A protein surface made of exposed β-strands poses a double chemical problem: its backbone needs hydrogen-bond partners, while its greasy side chains need shelter from water. The target here, which presents such a surface, is an archaeal vitamin B12 import ATP-binding protein, BtuD.

Target sequence: MTLPKVLILDEPTIGLDTQTRRRLWDYIKKVNESGTTIFLTTHYMDEADLVSNWIDILDHGKIIASGVPAELKNALGRDMVYIETSNDAAATEALKSLESVREVKAASQGLVVTINVDGTHLLPQIMNMLKDKGIEISSINLKKPTLDDVFVHYTGRDIRNAGAEKLHRIMPKVVR

Starting binder sequence: GPPLLVLMNVDDYEEALEALREYFDEKKRSGELSPEEADERFEIFKEALDRAMEEAERRRRRQ

Predicted starting complex, target first:
């Protein structure tokens, strides 16, 4: 009933199932929107990414990175663009000519382009360039880095456990 | 994954700082945290608060 001006929550979703965690996070967000400042700890990166205005990543009891989640992810410079075209070989050569493109790899369907700038700003340029060269795009999607990627970057710890590796699917996440 | 400290909309630095102090003082009184643990966590939370407020001030000054 009466909400405090400041709320401190220590691992509030630990031990809860996925559906209950979502409901609790929705409630926490509503409490914050009503004017309550919230400090919160969690080990769940995807939950932090969804709700936070500011995060601090801890390693061995120390803050190793701080900032707005979107800014931390963008600073990695590892956005990926998934493209399917009418002529992947020609598209590959055209894409490699761009200074903003770090790498172009063939995938099972189309191309995976790794870029060193914010992909949101680069997508229109890629589309125009390919169109000017007579190459049609049948599919184009941007995948941004995750907070897990940020953690790996700052700590150097390798999450190469093949069975536990969390790679973003090629398909857009919006489908659910 | 790694432990994260999340801050959601800090309006008043002094109020937030006082709330942090009261929170960790209560954890000491209850025995939930040792005095050393409570002090360490308070300093981490305070550092996080300070970083967020300094960035907010920098953005205001650039206007």
């Amino acid at each position: 009933m009466t909400l405090p001006k400041v709320l401190i929550l220590d691992e509030p979703t630990i031990g809860l199932d996925t559906q209950t965690r979502r409901r609790l996070w929705d409630y926490i967000k509503k409490v914050n929107e009503s004017g309550t400042t919230i400090f919160l700890t969690t080990h769940y990166m995807d939950e932090a990414d969804l709700v936070s205005n500011w995060i601090d990543i801890l390693d061995h009891g120390k803050i190793i990175a701080s900032g707005v989640p979107a800014e931390l992810k963008n600073a990695l410079g590892r956005d990926m663009v998934y493209i399917e075209t009418s002529n992947d070989a020609a598209a590959t050569e055209a894409l490699k000519s761009l200074e903003s493109v770090r790498e172009v790899k063939a995938a099972s369907q189309g191309l995976v382009v790794t870029i060193n700038v914010d992909g949101t700003h680069l997508l229109p340029q890629i589309m125009n360039m390919l169109k000017d060269k007579g190459i049609e795009i049948s599919s184009i999607n941007l995948k941004k880095p995750t907070l897990d990627d940020v953690f790996v970057h700052y700590t150097g710890r390798d999450i190469r456990n093949a069975g536990a590796e969390k790679l973003h699917r090629i398909m857009p996440k919006v489908v659910r | 994954g790694p432990p994260l400290l999340v801050l959601m909309n800090v309006d008043d630095y002094e109020e937030a700082l006082e709330a942090l102090r009261e929170y960790f003082d209560e954890k000491k009184r209850s025995g939930e945290l040792s005095p050393e643990e409570a002090d360490e966590r308070f300093e981490i939370f305070k550092e996080a608060l300070d970083r967020a407020m300094e960035e907010a001030e920098r953005r205001r000054r650039r206007q």

This 63-residue minibinder pairs one strand with the target's strands and lays two helices over the neighboring surface. All structures and outcomes are computed predictions about the interface, with no experiment behind them. Each round applies one or more swaps to the current lead, the best binder so far.

Problem: What does G1S do at the binder's N-terminus?

Solution: The modelled interaction gets stronger, and G1S is carried forward. Binder Gly1 only grazes target His43, and Ser1 has no steady partner, but neighboring binder Pro2 now rests against target Glu11. Any benefit appears to be indirect.

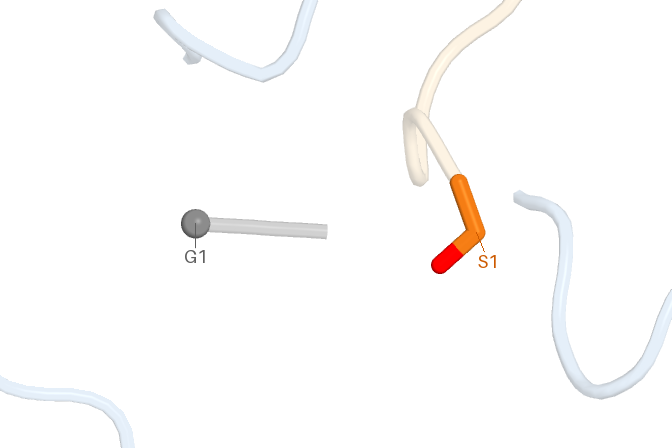
G1S, with the old binder laid onto the new pose: old side chains are gray, new ones orange and target residues blue, though none is near enough to appear here. Dashes in these pictures mark polar contacts in a single prediction; the text goes by what most predictions agree on, which may be fewer bonds.

Problem: How does V10A fare in the loop after the binder's strand?

Solution: This swap is computed to be unfavorable. Binder Val10 sits against target Thr37, which the smaller alanine hardly reaches, so lost packing is a plausible cause. Farther away, binder Arg41 loses its salt bridge to target Asp10, while binder Arg51 gains contact with target Trp54.

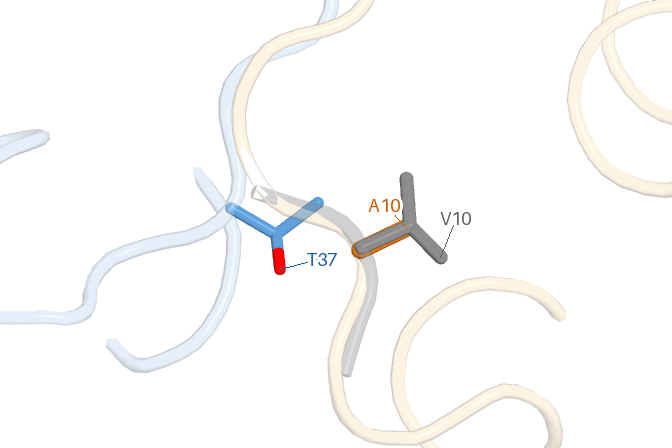
V10A beside target Thr37.

Problem: What follows from I44E in the binder's second helix?

Solution: The modelled interaction becomes far weaker, with no reliable bound arrangement. In the current lead, binder Ile44 nestles against target Leu58, Gly61 and Ile63. A carboxylate would probably have to shed water on this nonpolar patch without finding a compensating charge.

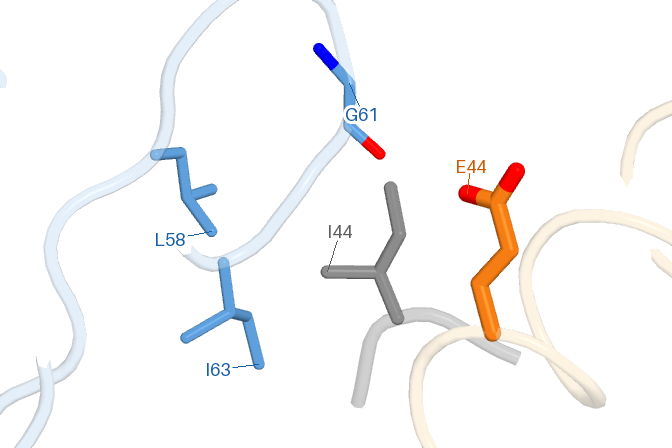
I44E laid onto the earlier pose, with target Leu58, Gly61 and Ile63.

Problem: What happens when L5K, Y23M and R41Y alter the strand and both helices?

Solution: The combination is computed to be highly unfavorable, and the binder cannot be placed with confidence. Beforehand, binder Leu5 pairs its backbone with target Asp56, binder Tyr23 covers target Ile8, and binder Arg41 forms a salt bridge with target Asp10. A lysine within the pairing strand may be costly, but no single swap can be blamed.

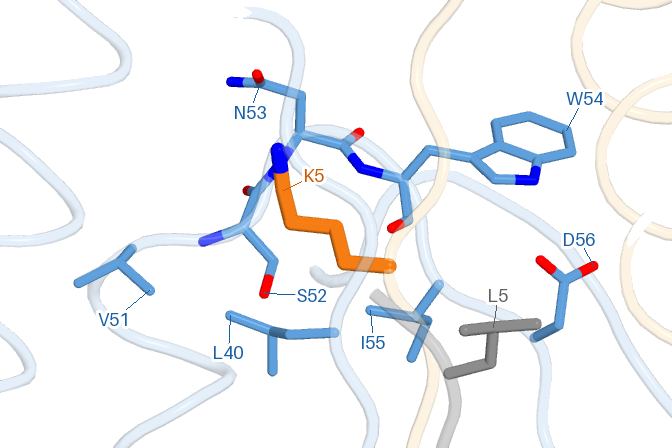
L5K laid onto the earlier pose, near target Leu40, Trp54, Ile55 and Asp56.

Problem: How does the binder respond to D11T in the loop and L20W in the first helix?

Solution: Its modelled interaction gets much weaker, and no dependable pose emerges. Binder Asp11 only skims target Thr37, whereas binder Leu20 fits against target Ile8 and Phe39. Crowding by the large indole is a reasonable suspicion, although L20W is not tested alone.

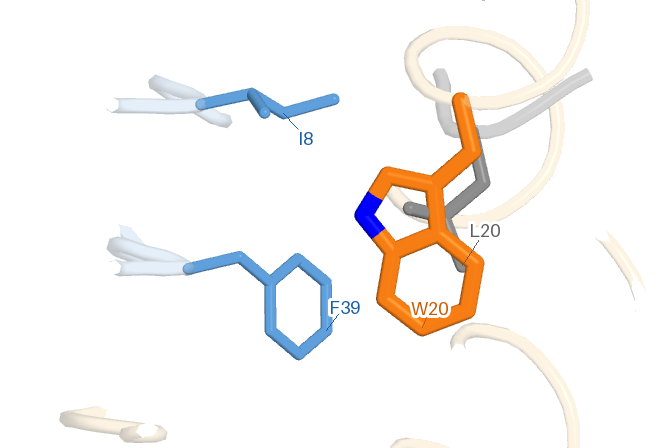
L20W with target Ile8 and Phe39.

Problem: What comes of P3E in the strand together with A16S in the first helix?

Solution: The pair is computed to be favorable, and both swaps join the current lead. Binder Pro3 touches target His43, Met45 and Phe151. Glu3 instead leans on target Leu58, keeping the backbone hydrogen bond to it, while binder Pro2 moves from target Glu11, Thr41 and Thr42 to Met45 and Phe151. Binder Ser16, like alanine, contacts target Phe39.

The rearrangement may outweigh Glu3's closeness to the like charges of target Asp10 and Glu11, but the credit cannot be divided between the swaps.

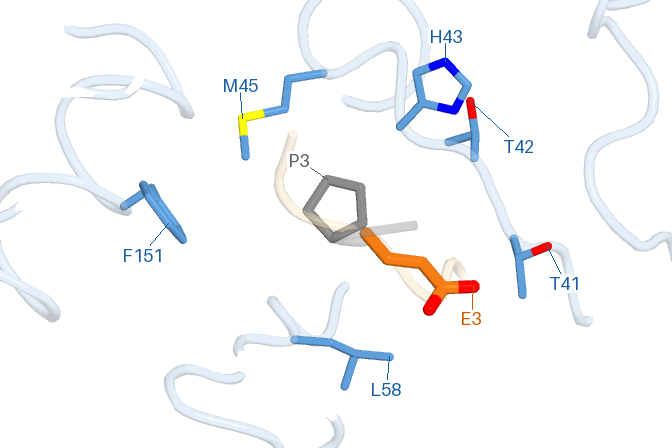
P3E among target Thr41, His43, Met45, Leu58 and Phe151.

Problem: What is the effect of L7W in the strand with F45G and L49E in the second helix?

Solution: The modelled interaction weakens sharply, leaving no trustworthy pose. Binder Leu7, Phe45 and Leu49 all gather around target Phe39, with the first also touching target Trp54 and the second target Thr41. Adding bulk, deleting a ring and introducing a charge together probably dismantle this hydrophobic cluster.

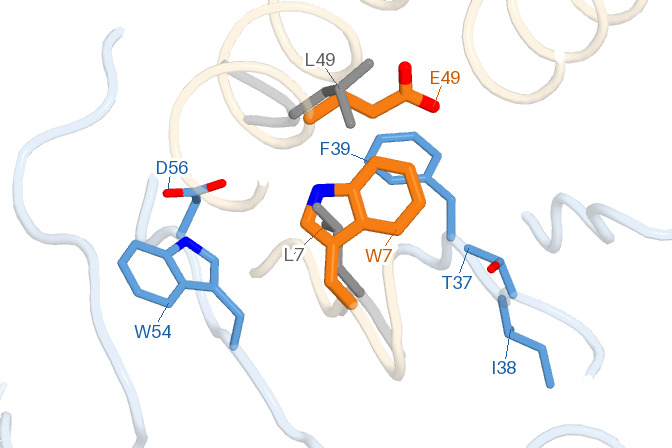
L7W and L49E near target Phe39, Trp54 and Asp56.

Problem: What does S1G, a return to the original first residue, do now?

Solution: The modelled interaction is essentially unchanged, so Ser1 stays. Here binder Ser1 rests on target His43, which glycine merely brushes. With glycine, binder Arg41 gains a salt bridge to target Asp10, and binder Met8 loses its backbone hydrogen bond to target Asn32. Serine's earlier advantage seems to depend on its surroundings.

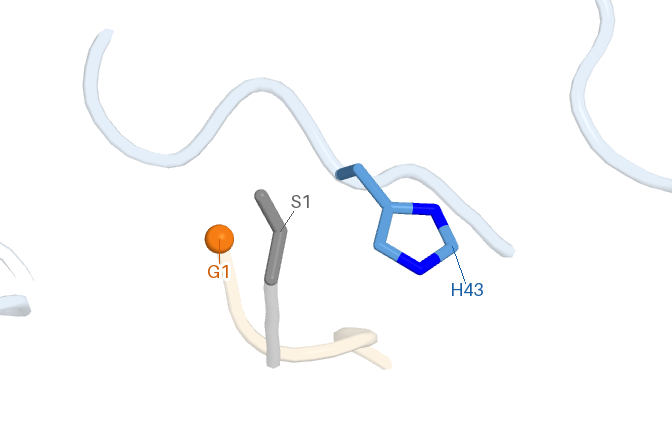
S1G beside target His43.

Problem: How do E15D and Y23D play out in the first helix?

Solution: Together they are computed to be unfavorable. Binder Asp15 preserves the salt bridge to target Lys5, and binder Asp23 still touches target Ile8, while binder Glu32 now lies near the like charge of target Asp10. That repulsion may contribute, as may covering an isoleucine with a carboxylate instead of a ring.

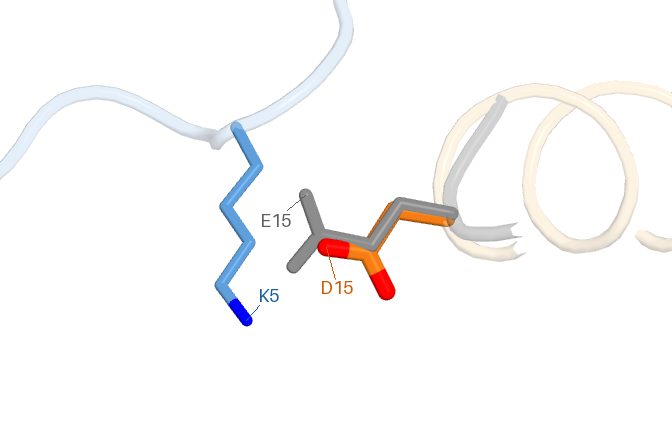
E15D with target Lys5.

Problem: What happens with L5W and L7M, both in the strand?

Solution: A far weaker modelled interaction results. Binder Trp5 keeps the backbone pairing with target Asp56 and adds contact with target Thr41. Binder Met7 retains target Phe39 and Trp54 and adds a backbone bond to target Asn53. However, binder Glu3, Asn9 and Phe45 lose their respective contacts with target Leu58, Gly35 and Phe39, suggesting that the new side chains disturb the surrounding fit.

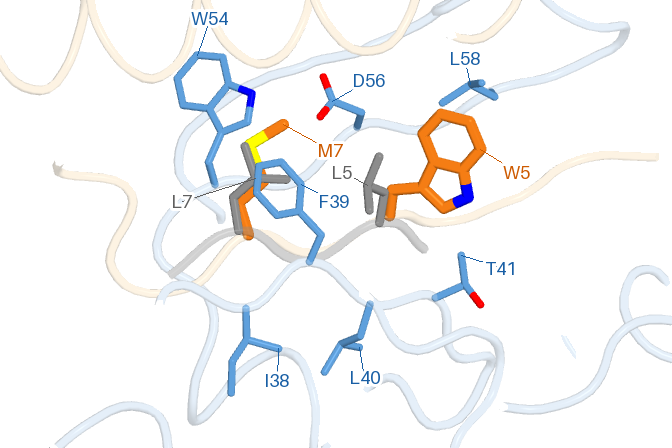
L5W and L7M near target Phe39, Thr41, Trp54 and Asp56.

Problem: How does L5Y fare on its own?

Solution: It is computed to be strongly unfavorable. Binder Tyr5 maintains the backbone bond to target Asp56 and reaches target Thr41 and Leu58, while binder Glu3 stops leaning on that leucine. These contacts do not explain so large a drop, though an aromatic ring may simply be too bulky here.

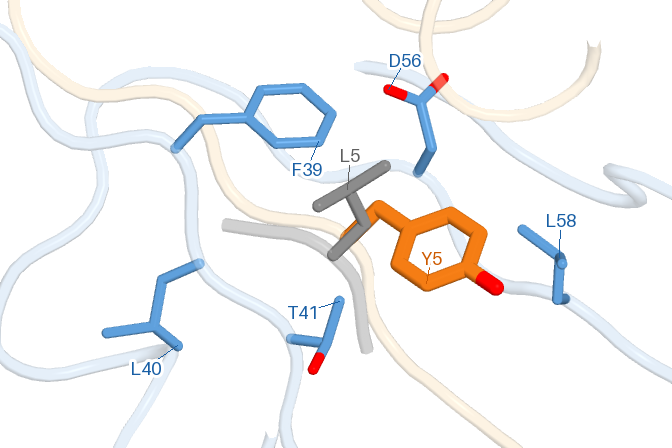
L5Y with target Thr41, Asp56 and Leu58.

Problem: What do S1K, S16T and I44K do in combination?

Solution: They make the modelled interaction much weaker. Binder Lys1 lets go of target His43, and binder Thr16 contacts target Val6 instead of Phe39. Binder Lys44 hydrogen-bonds to the backbone of target Gly61 but abandons target Leu58 and Ile63. Among other losses, binder Leu49 leaves target Phe39. The swaps are not separated, but the result agrees with I44E in suggesting that charge suits binder position 44 poorly.

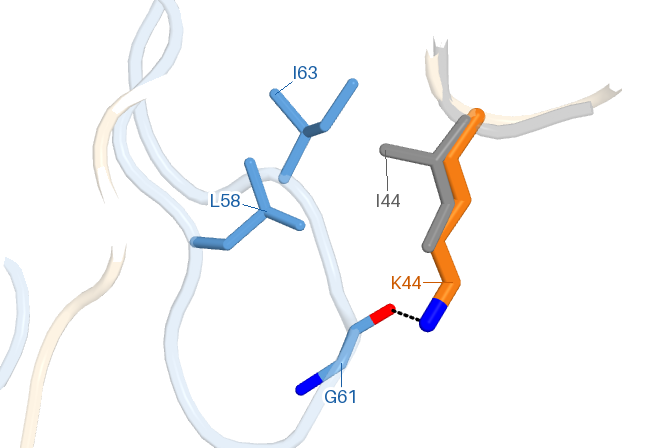
I44K with target Leu58, Gly61 and Ile63.

Problem: Where do the helix swaps Y23F, R41N and R59M take the design?

Solution: The modelled interaction gets weaker. Binder Phe23 still covers target Ile8. Binder Arg41, now only skirting target Asp10, Thr41 and Leu58, becomes an asparagine with no steady partner, and binder Met59 cannot keep arginine's salt bridge to target Glu71. That missing bridge may matter, as may binder Ile44 slipping off target Leu58.

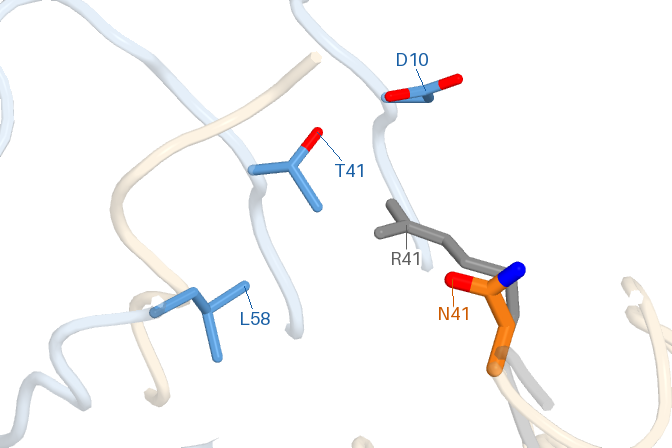
R41N near target Asp10, Thr41 and Leu58.

Problem: What is the result of P2Y and L7Q in the strand?

Solution: The pair is computed to be about neutral, and the current lead stands. Binder Tyr2 keeps proline's contacts with target Met45 and Phe151, and also touches target His43 and hydrogen-bonds to its backbone. Binder Gln7 holds leucine's contacts with target Phe39 and Trp54, adding a backbone bond to target Asn53. Binder Ser1 pairs with target His60, while binder Glu3 loses its packing against target Leu58. Extra hydrogen bonds may do little more than replace those made to water.

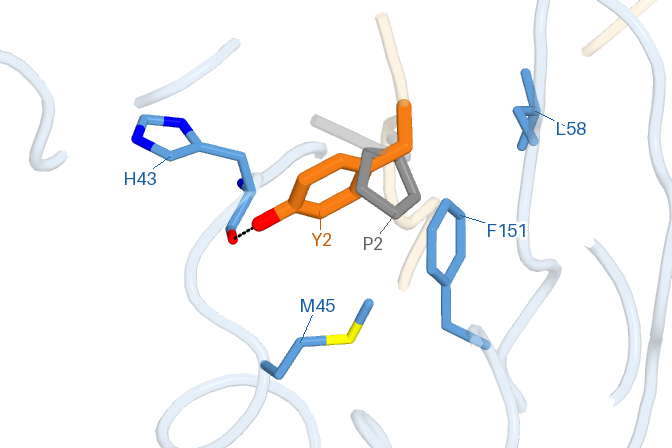
P2Y with target His43, Met45, Leu58 and Phe151.

Problem: What if P2Y and L7Q come with A48G in the second helix?

Solution: The modelled interaction gets stronger, and all three swaps are kept. Binder Tyr2 and Gln7 behave much as in the previous round, with the tyrosine's backbone now also bonding to target His43. Binder Ala48 presses against target Asp56, whereas Gly48 only grazes target Trp54, Asp56 and Ile63. Elsewhere, binder Glu3 shifts its packing from target Leu58 to Thr41, and binder Asn9 hydrogen-bonds to target Asn32 instead of Gly35.

Only A48G separates this variant from the previous one, so it makes the difference in this background. Perhaps removing a methyl beside target Asp56 lets the interface settle.

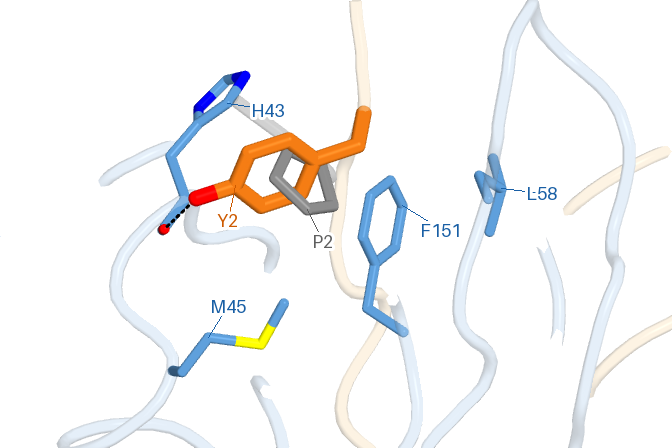
P2Y in this variant, with target His43, Met45, Leu58 and Phe151.

Problem: What do L4I in the strand and A52N and E55A in the second helix bring?

Solution: The modelled interaction holds roughly level, and the swaps are not adopted. Binder Ile4 keeps leucine's backbone bond to target Thr42 and its packing, except against target Ile57. Binder Asn52 and Ala55 still touch target Trp54, and the alanine removes a like charge near target Glu71. Binder Gln7 gains a hydrogen bond to target Asp56, while binder Met8 leaves target Val51. Gains and losses plausibly cancel.

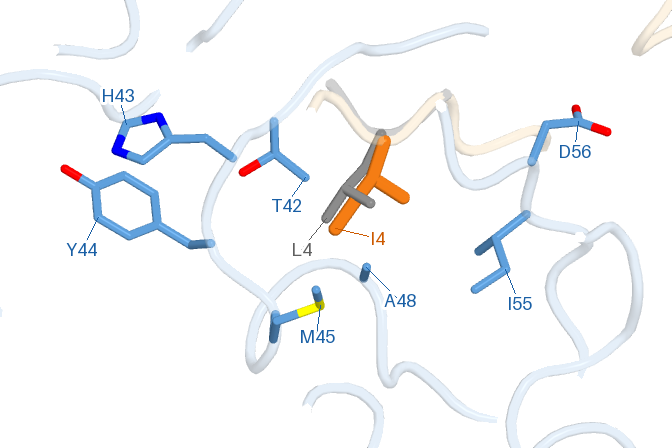
L4I among target Thr42, Met45, Ala48 and Ile55.

The best design overall carries G1S, P2Y, P3E, L7Q, A16S and A48G. Its modelled interaction is far stronger than that of the starting binder, and its interface is predicted with confidence.

Final binder sequence: SYELLVQMNVDDYEESLEALREYFDEKKRSGELSPEEADERFEIFKEGLDRAMEEAERRRRRQ

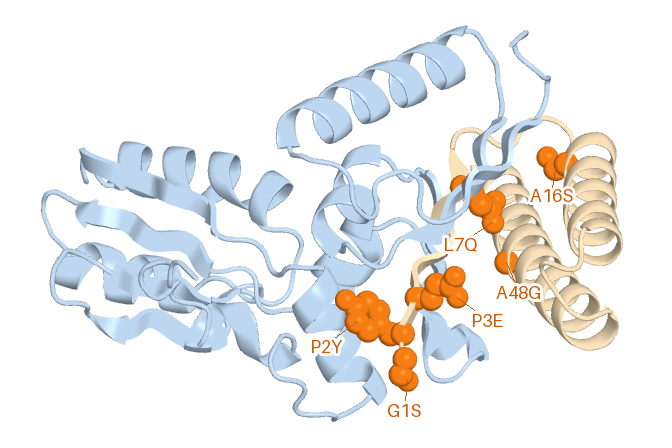
The final complex, with the target pale blue, the binder pale orange and side chains that differ from the start as orange spheres.

For this target, the predictions favor a binder strand whose positions 3 to 8 pair with target backbone on both sides: Ile38, Leu40 and Thr42 on one, and Asn53, Trp54, Asp56 and Leu58 on the other. Binder positions 4, 6 and 8 carry nonpolar side chains, and leucine fares best of those tried at 5. Proline or tyrosine at binder position 2 covers target Met45 and Phe151, while position 7 accommodates leucine or glutamine.

In the binder's helices, the favored designs keep hydrophobic Leu20, Phe45 and Leu49 around target Phe39, a ring at position 23 over target Ile8, and Ile44 against target Leu58 and Ile63. Glycine suits binder position 48, at least alongside Tyr2 and Gln7. Salt bridges link binder Glu15 to target Lys5 and binder Arg59 to target Glu71.

The predictions argue against charge at binder position 44, aromatic bulk at 5 and trimming Val10. With less certainty about the individual swaps, they also argue against crowding, hollowing out or charging the cluster around target Phe39.